# Antibody variants against a Lactobacillus HicB-like antitoxin

The target is the HicB-like antitoxin of toxin-antitoxin system domain-containing protein from Lactobacillus.

Target sequence: MKKDLTYYMNLNYPTEFQKIVENDGETYYRVTIPKLPGLIAYGDTIDEGLVELEEAKKAWFSSCIRRNVKIPEPVQ

Starting antibody Fv, numbered sequentially along each chain: VH: QVQLVQSGAEVKKPGASVKVSCKASGYIFADYYYHWVRQAPGQGLEWMGYIAPYNGDTKYNEKFKGKATMTSDTSASTAYMELSSLRSDDTAVYYCARSVWPFGELDYWGQGTTVTVSS VL: DIVMTQSPSTLSASVGDRVTITCKASQSIDKFVAWYQQKPGKAPKLLISDEFKQASGVPSRFSGSGSGTEFTLTISSLQPDDFATYFCQQTYNDVYTFGQGTKLEIK

This is the structural model for those sequences.
Amino acid sequence: MKKDLTYYMNLNYPTEFQKIVENDGETYYRVTIPKLPGLIAYGDTIDEGLVELEEAKKAWFSSCIRRNVKIPEPVQ
Amino acid sequence: QVQLVQSGAEVKKPGASVKVSCKASGYIFADYYYHWVRQAPGQGLEWMGYIAPYNGDTKYNEKFKGKATMTSDTSASTAYMELSSLRSDDTAVYYCARSVWPFGELDYWGQGTTVTVSS
Amino acid sequence: DIVMTQSPSTLSASVGDRVTITCKASQSIDKFVAWYQQKPGKAPKLLISDEFKQASGVPSRFSGSGSGTEFTLTISSLQPDDFATYFCQQTYNDVYTFGQGTKLEIK
């Protein structure tokens, strides 16, 4: 019974949001998962950032599974 | 443009320490992993470890535990490596480089910092 | 640690030659290998990333191939700018290891 992509995609990882304001006044959001360093997504809105985060998670988890790299799981 | 610029060359005596800096520009500093790679004169590349500035996680090559300390300052977009208790066989060029993941390729490298340890 | 072993250590060739450099991994690493070029006094430069993708700005004469434990960097028609030292690196896990390097010299 291997933990696959579906398994990890269904886990609840705490997520952080950071508003970015560029020098030209352009704003967007950076979305991260502290438990998974290097998993980063962006969006013009929070909702877009969450959509991008789901795609980034698929890529991140798939890469780890293919390489047999352990994926940290949320404690709770 | 992605760029990593390292601090200048250092000449040190045995027993001293040195702190090398690696300043990033052209991208969001905390989105990447910062690696340190040494190259002794005429030798190959030797990975020393990495730091993830986002959360402070580090991983060291066992050979360099206790020798190297990796830190970062996100507000300065700068990664640091300190070498302690320098010996003559610490003479080398020290490169910083970045990766997107804690594994994978090192896509951009700093110009290198020469550290010379001589009595 | 995954040991990466390059061959040959030194290679002499002429402009226009097709050259190959081989790297063997101490365990299967799928296609997770990278290749770097280093010129004297300069930092290494990424040429080929995972699954043999060319890095941005790298000439098409550079290609990678292989799978499992054996990998090859090929330069299809050697140019004067290509005389350098080449390193492989396993990109499989988070304990980074490099091959010992191959110095490509002008004949």
């Amino acid at each position: 019974m291997k933990k696959d992509l579906t398994y990890y995609m269904n886990l609840n990882y705490p997520t952080e949001f950071q508003k970015i304001v560029e020098n030209d006044g352009e704003t967007y959001y950076r979305v991260t998962i502290p438990k998974l360093p290097g998993l980063i997504a962006y969006g013009d809105t929070i909702d877009e950032g969450l959509v991008e985060l789901e795609e980034a998670k698929k890529a991140w988890f798939s890469s780890c599974i293919r390489r047999n790299v352990k994926i940290p799981e949320p404690v709770q | 443009q992605v760029q990593l610029v390292q601090s200048g060359a250092e000449v040190k005596k045995p027993g001293a320490s040195v702190k090398v800096s690696c300043k990033a520009s052209g991208y969001i500093f905390a989105d990447y992993y910062y690696h340190w790679v040494r190259q002794a004169p005429g030798q190959g590349l030797e990975w020393m470890g990495y730091i993830a500035p986002y959360n402070g996680d580090t991983k060291y090559n066992e050979k360099f535990k206790g020798k190297a300390t990796m830190t970062s300052d996100t507000s300065a977009s700068t990664a640091y490596m300190e070498l302690s208790s320098l010996r003559s066989d610490d003479t080398a060029v020290y490169y910083c480089a970045r990766s997107v993941w804690p594994f994978g390729e090192l896509d951009y490298w700093g110009q290198g910092t020469t550290v010379t340890v001589s009595s | 640690d995954i040991v990466m072993t390059q061959s040959p250590s030194t290679l002499s060739a002429s402009v226009g030659d097709r050259v190959t450099i081989t790297c063997k991994a101490s365990q299967s690493i799928d296609k997770f290998v990278a290749w770097y070029q280093q010129k004297p006094g300069k930092a290494p430069k990424l040429l080929i990333s995972d699954e043999f993708k060319q890095a941005s700005g790298v000439p098409s004469r550079f290609s990678g191939s292989g799978s499992g434990t054996e990998f090859t960097l090929t330069i299809s028609s050697l140019q004067p700018d290509d005389f350098a030292t080449y390193f492989c690196q396993q990109t499989y896990n988070d304990v980074y290891t490099f091959g010992q390097g191959t110095k490509l010299e002008i004949k």

All structures here are predicted, and every verdict on binding is computed from them rather than measured.

1. Heavy-chain Phe103→Asp ranks lower than the starting sequence, which remains the parent. In CDR-H3, the phenylalanine ring rests against target Cys64, Arg67 and Val69. Aspartate is short and charged, so it probably cannot cover that surface, even with an arginine nearby. The prediction gives no reliable placement for this design.

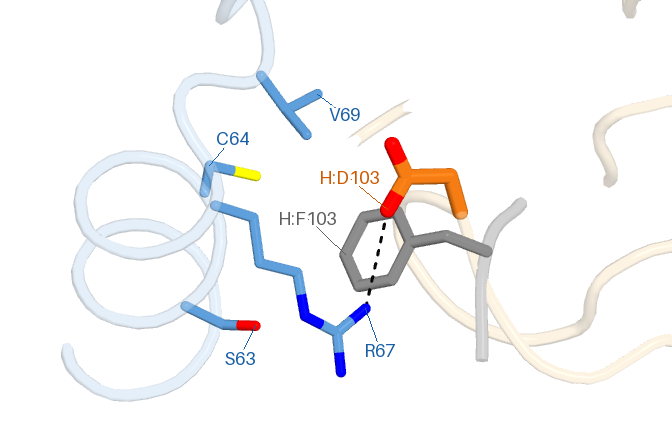
Heavy-chain Phe103→Asp beside target Ser63, Cys64, Arg67 and Val69, with the old side chain gray, the new one orange and target residues blue. The close-ups each come from a single predicted structure, whose polar contacts are dashed; the text goes by what most predictions agree on, which may be fewer bonds.

2. Heavy-chain Ala30→Ile and Tyr32→Phe together leave predicted affinity about the same. In CDR-H1, isoleucine leans on target Arg30, which alanine only grazes, while neither ring at position 32 keeps a steady hold on the target. Heavy-chain Tyr54 also gains contact with target Pro37. The added packing seems to count for little, and neither replacement is kept.

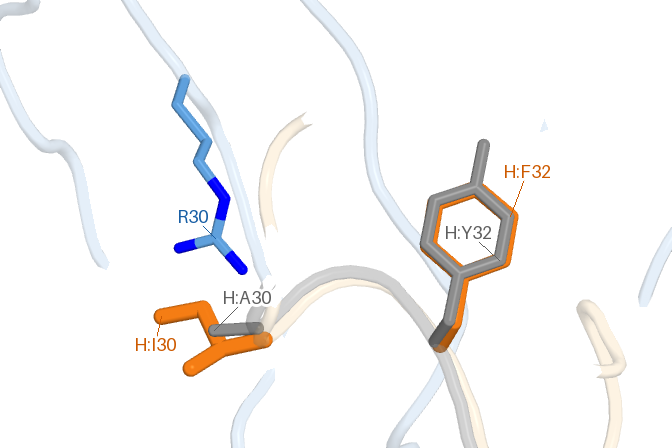
Heavy-chain Ala30→Ile and Tyr32→Phe, shown with target Arg30.

3. Heavy-chain Asn55→Asp ranks about level with the parent sequence. The CDR-H2 asparagine brushes target Pro34 and Pro37, whereas aspartate forms a salt bridge with target Lys35. The antibody shifts, gaining contacts at target Gly38 and Lys35 but giving up packing at Ile40 and hydrogen bonds to Glu16 and the Pro37 backbone. Gains and losses may cancel, and the parent stays.

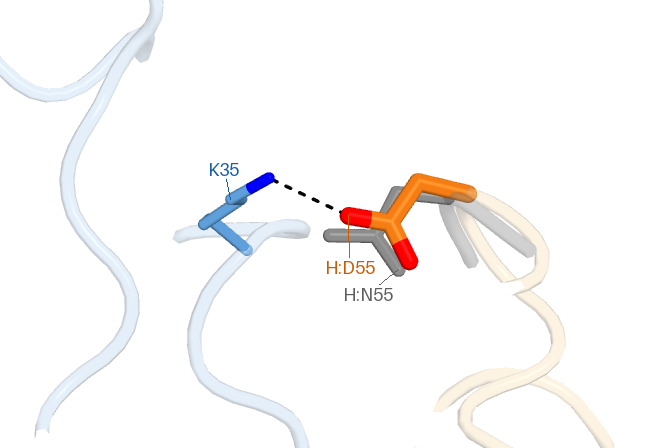
Heavy-chain Asn55→Asp near target Lys35, with the old binder laid onto the new pose.

4. With light-chain Phe32→Gln, computed binding goes down. This CDR-L1 ring lies against Arg66 and Arg67 on a target helix. An aromatic face suits arginine's flat, charged end and long stem, and flexible, polar glutamine is probably a poor substitute. Its own contacts are uncertain because the complex cannot be modelled confidently. Phenylalanine stays.

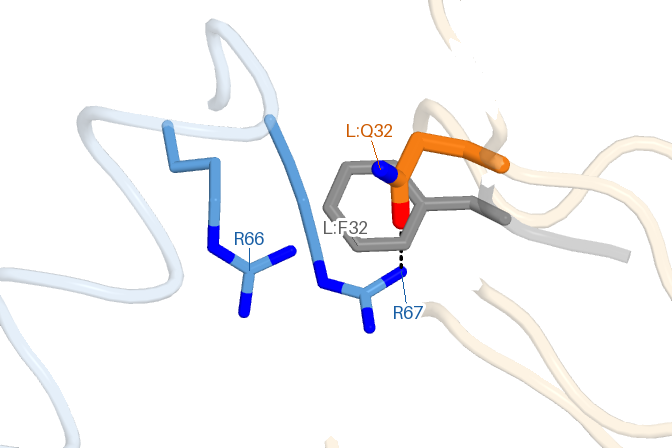
Light-chain Phe32→Gln with target Arg66 and Arg67.

5. Heavy-chain Trp101→Val combined with light-chain Asp50→Phe underperforms in silico and is dropped. In the parent sequence, the CDR-H3 tryptophan meets target Trp60, and the CDR-L2 aspartate forms a salt bridge with target Arg67. Valine offers much less surface, and phenylalanine has no charge. The design yields no dependable pose, and either replacement or both could be responsible.

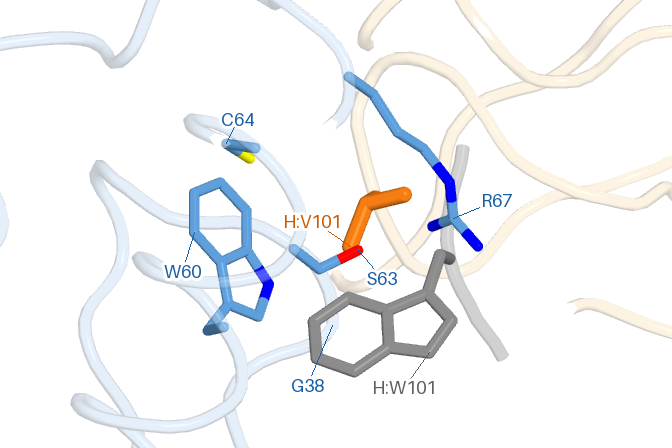
Heavy-chain Trp101→Val among target Gly38, Trp60, Ser63, Cys64 and Arg67.

6. Heavy-chain Trp101→Ala and Phe103→Leu come out behind in the prediction. The pair strips CDR-H3 of the rings that touch target Trp60, Cys64, Arg67 and Val69, and no trustworthy arrangement of the complex emerges. Lost packing is a likely cause, although this design alone cannot separate the replacements. The parent is unchanged.

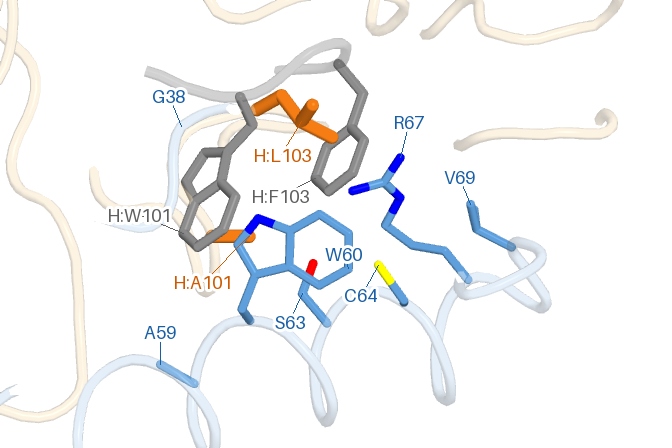
Heavy-chain Trp101→Ala and Phe103→Leu, with target residues including Trp60, Cys64, Arg67 and Val69.

7. When heavy-chain Asp31→Glu is paired with light-chain Tyr92→Trp, predicted affinity decreases. The CDR-H1 aspartate sits against the target's strands, pairing with Arg30, touching Ile40 and hydrogen bonding to Tyr42. The CDR-L3 tyrosine lies against target Arg67 and hydrogen bonds to Asn68. Both replacements are larger and may upset a close fit, but the pose is too uncertain to tell. Neither is kept.

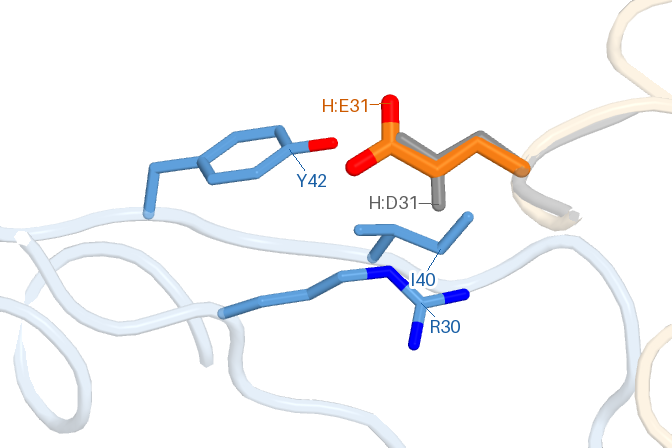
Heavy-chain Asp31→Glu near target Arg30, Ile40 and Tyr42, with the variant laid onto the earlier design's pose.

8. Heavy-chain Tyr54→Phe makes no clear difference to computed binding. Without its hydroxyl, this CDR-H2 ring loses hydrogen bonds to target Glu16 and Thr32, but it still touches Thr32 and Pro34 and adds Ile33 and Pro37. Either the ring matters more than the hydroxyl or the new packing compensates. The parent retains tyrosine.

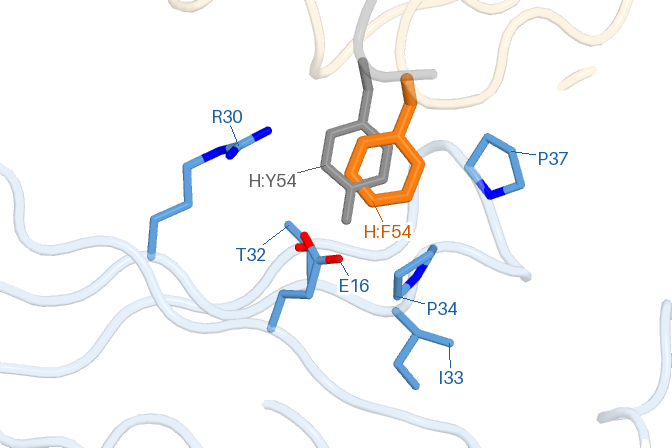
Heavy-chain Tyr54→Phe with target Glu16, Arg30, Thr32, Ile33, Pro34 and Pro37.

9. Heavy-chain Ala30→Ile and Phe103→Leu roughly tie with the parent sequence in silico and are not carried forward. Isoleucine only skims target Arg30 here, and leucine keeps contact with target Arg67 but not Cys64 or Val69. Heavy-chain Trp101 picks up target Ser63, while heavy-chain Tyr54 loses its hydrogen bond to target Thr32. Leucine thus appears tolerable at position 103, which points to the missing tryptophan as the likelier problem in design 6.

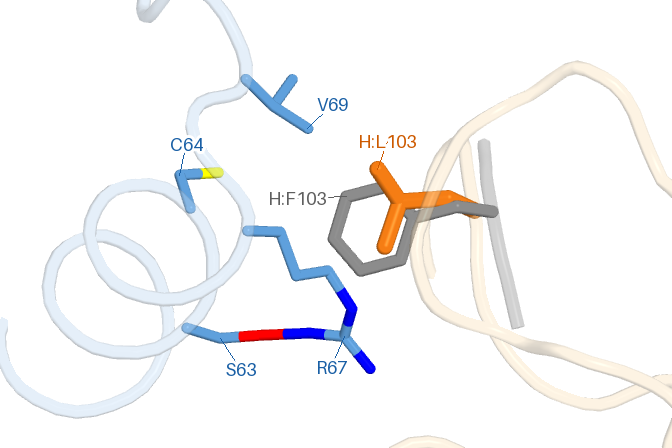
Heavy-chain Phe103→Leu beside target Ser63, Cys64, Arg67 and Val69.

10. With heavy-chain Tyr33→Phe and Ala52→Phe, predicted affinity increases, and this design becomes the parent sequence. Position 33 in CDR-H1 gives up its hydrogen bond to the backbone of target Pro37 but stays against that proline. Position 52 in CDR-H2, previously without a steady contact, now reaches it too. Proline sits well against aromatic faces, which may explain the gain, though neither replacement is tested alone. Elsewhere, heavy-chain Trp101 adds target Gly38 and Ala59, and heavy-chain Tyr54 trades target Pro34 for Arg30. Packing at target Val69 and a hydrogen bond to Asn68 are lost.

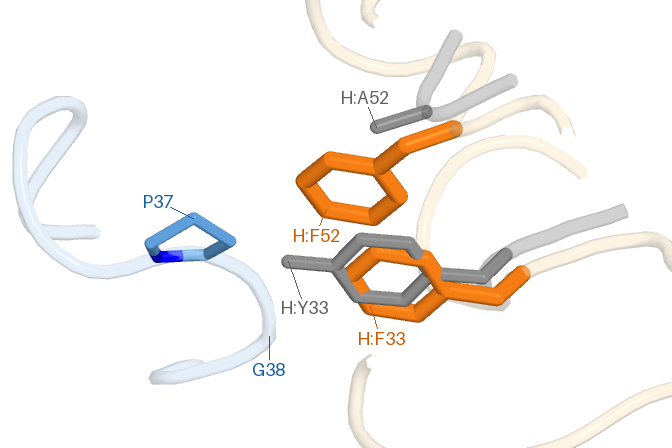
Heavy-chain Tyr33→Phe and Ala52→Phe with target Pro37 and Gly38.

11. Heavy-chain Phe33→Met together with light-chain Phe32→Leu ranks lower than the new parent and is set aside. Methionine fails to hold target Pro37, and leucine keeps target Arg66 but lets go of Arg67. The antibody moves: heavy-chain Phe52 slides from target Pro37 to Gly38, and heavy-chain Tyr54 reaches target Pro37 while losing Arg30 and its hydrogen bond to Thr32. Flat rings may help seat the antibody, but the effects of these replacements cannot be separated.

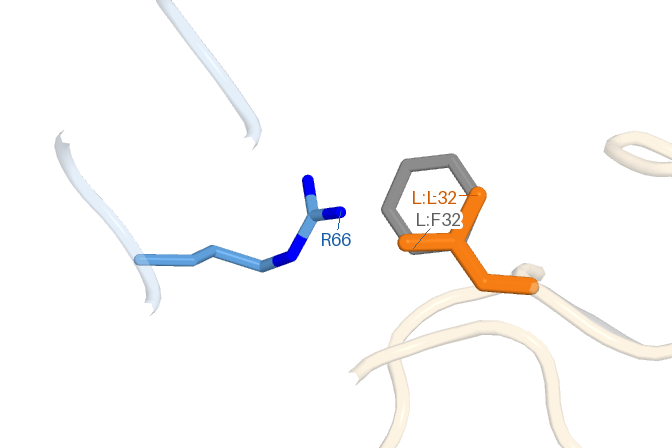
Light-chain Phe32→Leu near target Arg66, with the old binder laid onto the new pose.

12. Heavy-chain Phe103→Asp, now made in the current parent sequence, comes out far behind in the prediction. Here the ring covers target Cys64 and Arg67, and the aspartate design again cannot be placed reliably. Alongside designs 1 and 9, this suggests that the position needs hydrophobic bulk more than a charge opposite the arginine. Phenylalanine is retained.

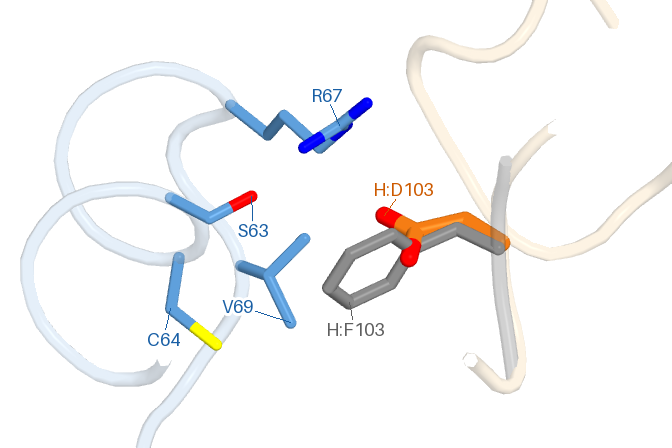
Heavy-chain Phe103→Asp with target Ser63, Cys64, Arg67 and Val69, the variant laid onto the earlier design's pose.

13. After light-chain Asp30→Gly, computed binding goes down sharply. The CDR-L1 aspartate forms a salt bridge with target Arg66, which glycine cannot supply, and no convincing pose is found. Light-chain Glu51 pairs with the same arginine in the parent but apparently cannot compensate. Glycine may also loosen the loop. Aspartate stays.

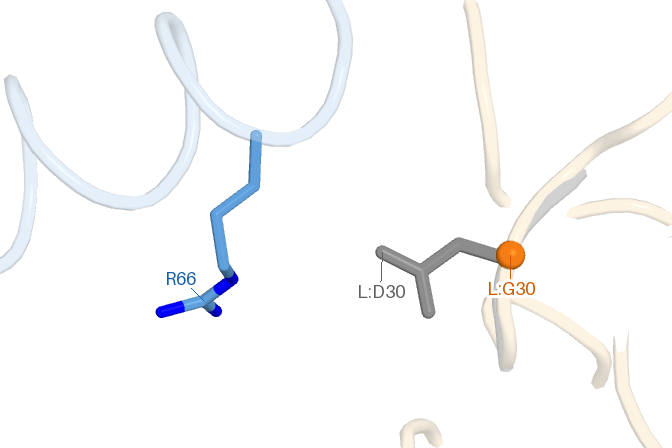
Light-chain Asp30→Gly beside target Arg66.

14. Light-chain Thr91→Gly outperforms the parent sequence in silico and is carried forward. This CDR-L3 position hydrogen bonds to target Arg67 through its own backbone both before and after the replacement, so the contacts do not explain the gain. Removing a branched side chain might let the loop settle more comfortably.

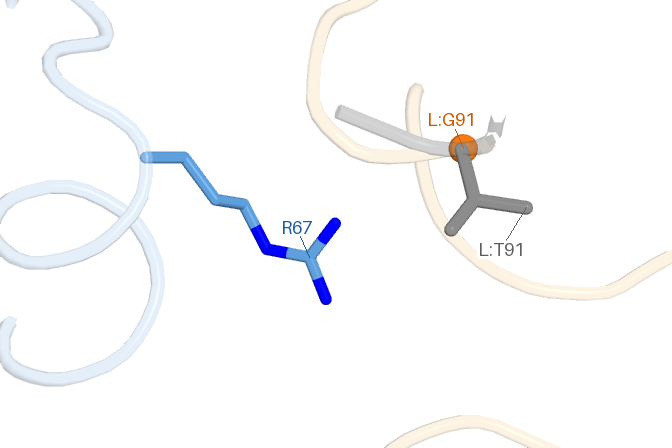
Light-chain Thr91→Gly beside target Arg67.

15. Heavy-chain Pro102→Gly ranks higher and gives the next parent sequence. The proline, between the CDR-H3 rings, only grazes target Pro37, and glycine makes no lasting contact. Light-chain Tyr92 gains a hydrogen bond to the backbone of target Arg66, while heavy-chain Phe33 and Trp101 lose touch with target Gly38 and Ser63, respectively. The benefit is probably indirect, perhaps from freeing a backbone that proline constrains.

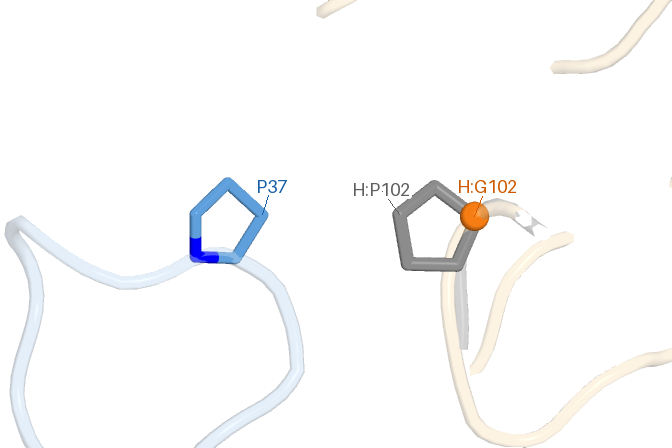
Heavy-chain Pro102→Gly near target Pro37.

16. With heavy-chain Trp101→Phe, predicted affinity decreases greatly. Tryptophan lies against target Gly38, Ala59 and Trp60 and hydrogen bonds to the Gly38 backbone. Phenylalanine still touches Gly38 and Trp60, but it loses Ala59 and has no ring NH to donate. Packing at target Thr32 and Ser63 also falls away, and heavy-chain Ile28 swaps target Tyr42 for Arg30. The site seems to need the indole's size, its hydrogen bond or both, so tryptophan stays.

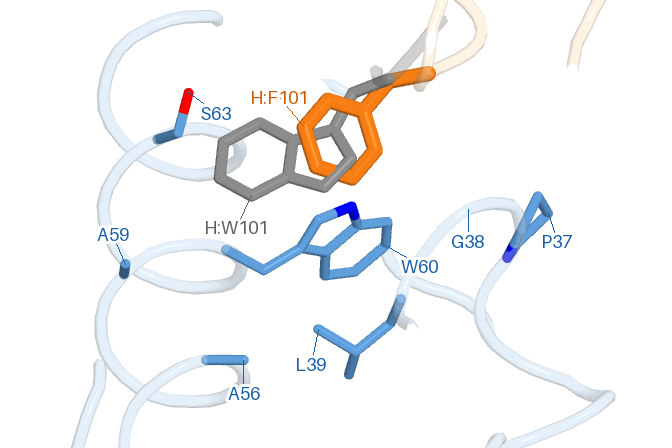
Heavy-chain Trp101→Phe among target residues including Gly38, Ala59, Trp60 and Ser63.

The best of the series is design 15, which ranks far higher than the start in the prediction. It carries heavy-chain Tyr33→Phe, Ala52→Phe and Pro102→Gly, plus light-chain Thr91→Gly.

Final sequence: VH: QVQLVQSGAEVKKPGASVKVSCKASGYIFADYFYHWVRQAPGQGLEWMGYIFPYNGDTKYNEKFKGKATMTSDTSASTAYMELSSLRSDDTAVYYCARSVWGFGELDYWGQGTTVTVSS VL: DIVMTQSPSTLSASVGDRVTITCKASQSIDKFVAWYQQKPGKAPKLLISDEFKQASGVPSRFSGSGSGTEFTLTISSLQPDDFATYFCQQGYNDVYTFGQGTKLEIK

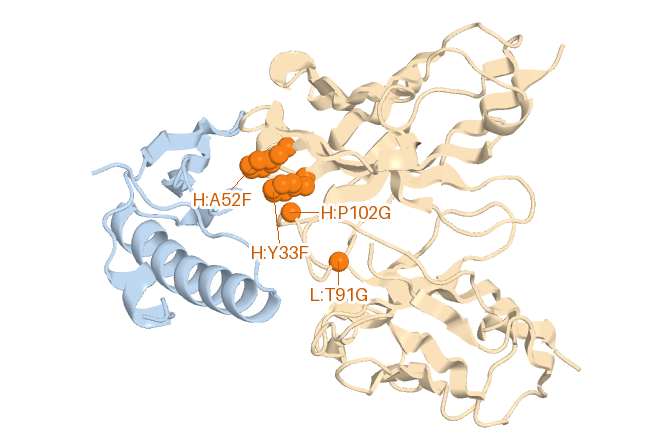
The whole final complex, with the target pale blue, the binder pale orange and the side chains that differ from the start as orange spheres.

Against this target, the predictions favor a largely aromatic heavy-chain surface. Heavy-chain Trp101 spans the target's Gly38 loop and the helix bearing Ala59 and Trp60, and every design that replaces it ranks lower. Heavy-chain position 103 suits a hydrophobic side chain against target Arg67, with phenylalanine retained and leucine apparently tolerated. Heavy-chain Phe33 and Phe52 are favored as a pair around target Pro37, while heavy-chain position 54 accepts tyrosine or phenylalanine.

Around the target's arginines, the favored design combines acids with rings. Light-chain Asp30 and Glu51 pair with target Arg66, light-chain Asp50 with target Arg67, and heavy-chain Asp31 with target Arg30, although only light-chain Asp30 is tested alone. Light-chain Phe32 and Tyr92 add aromatic packing at the Arg66 and Arg67 patch of the target. Glycine is preferred at light-chain 91 and heavy-chain 102, where the original side chains offer little direct contact.

The predictions argue against shrinking heavy-chain Trp101, putting aspartate at heavy-chain 103 or glutamine at light-chain 32, and removing the acidic side chain at light-chain 30. Extra contacts at heavy-chain 30 or 55 bring no clear computed benefit.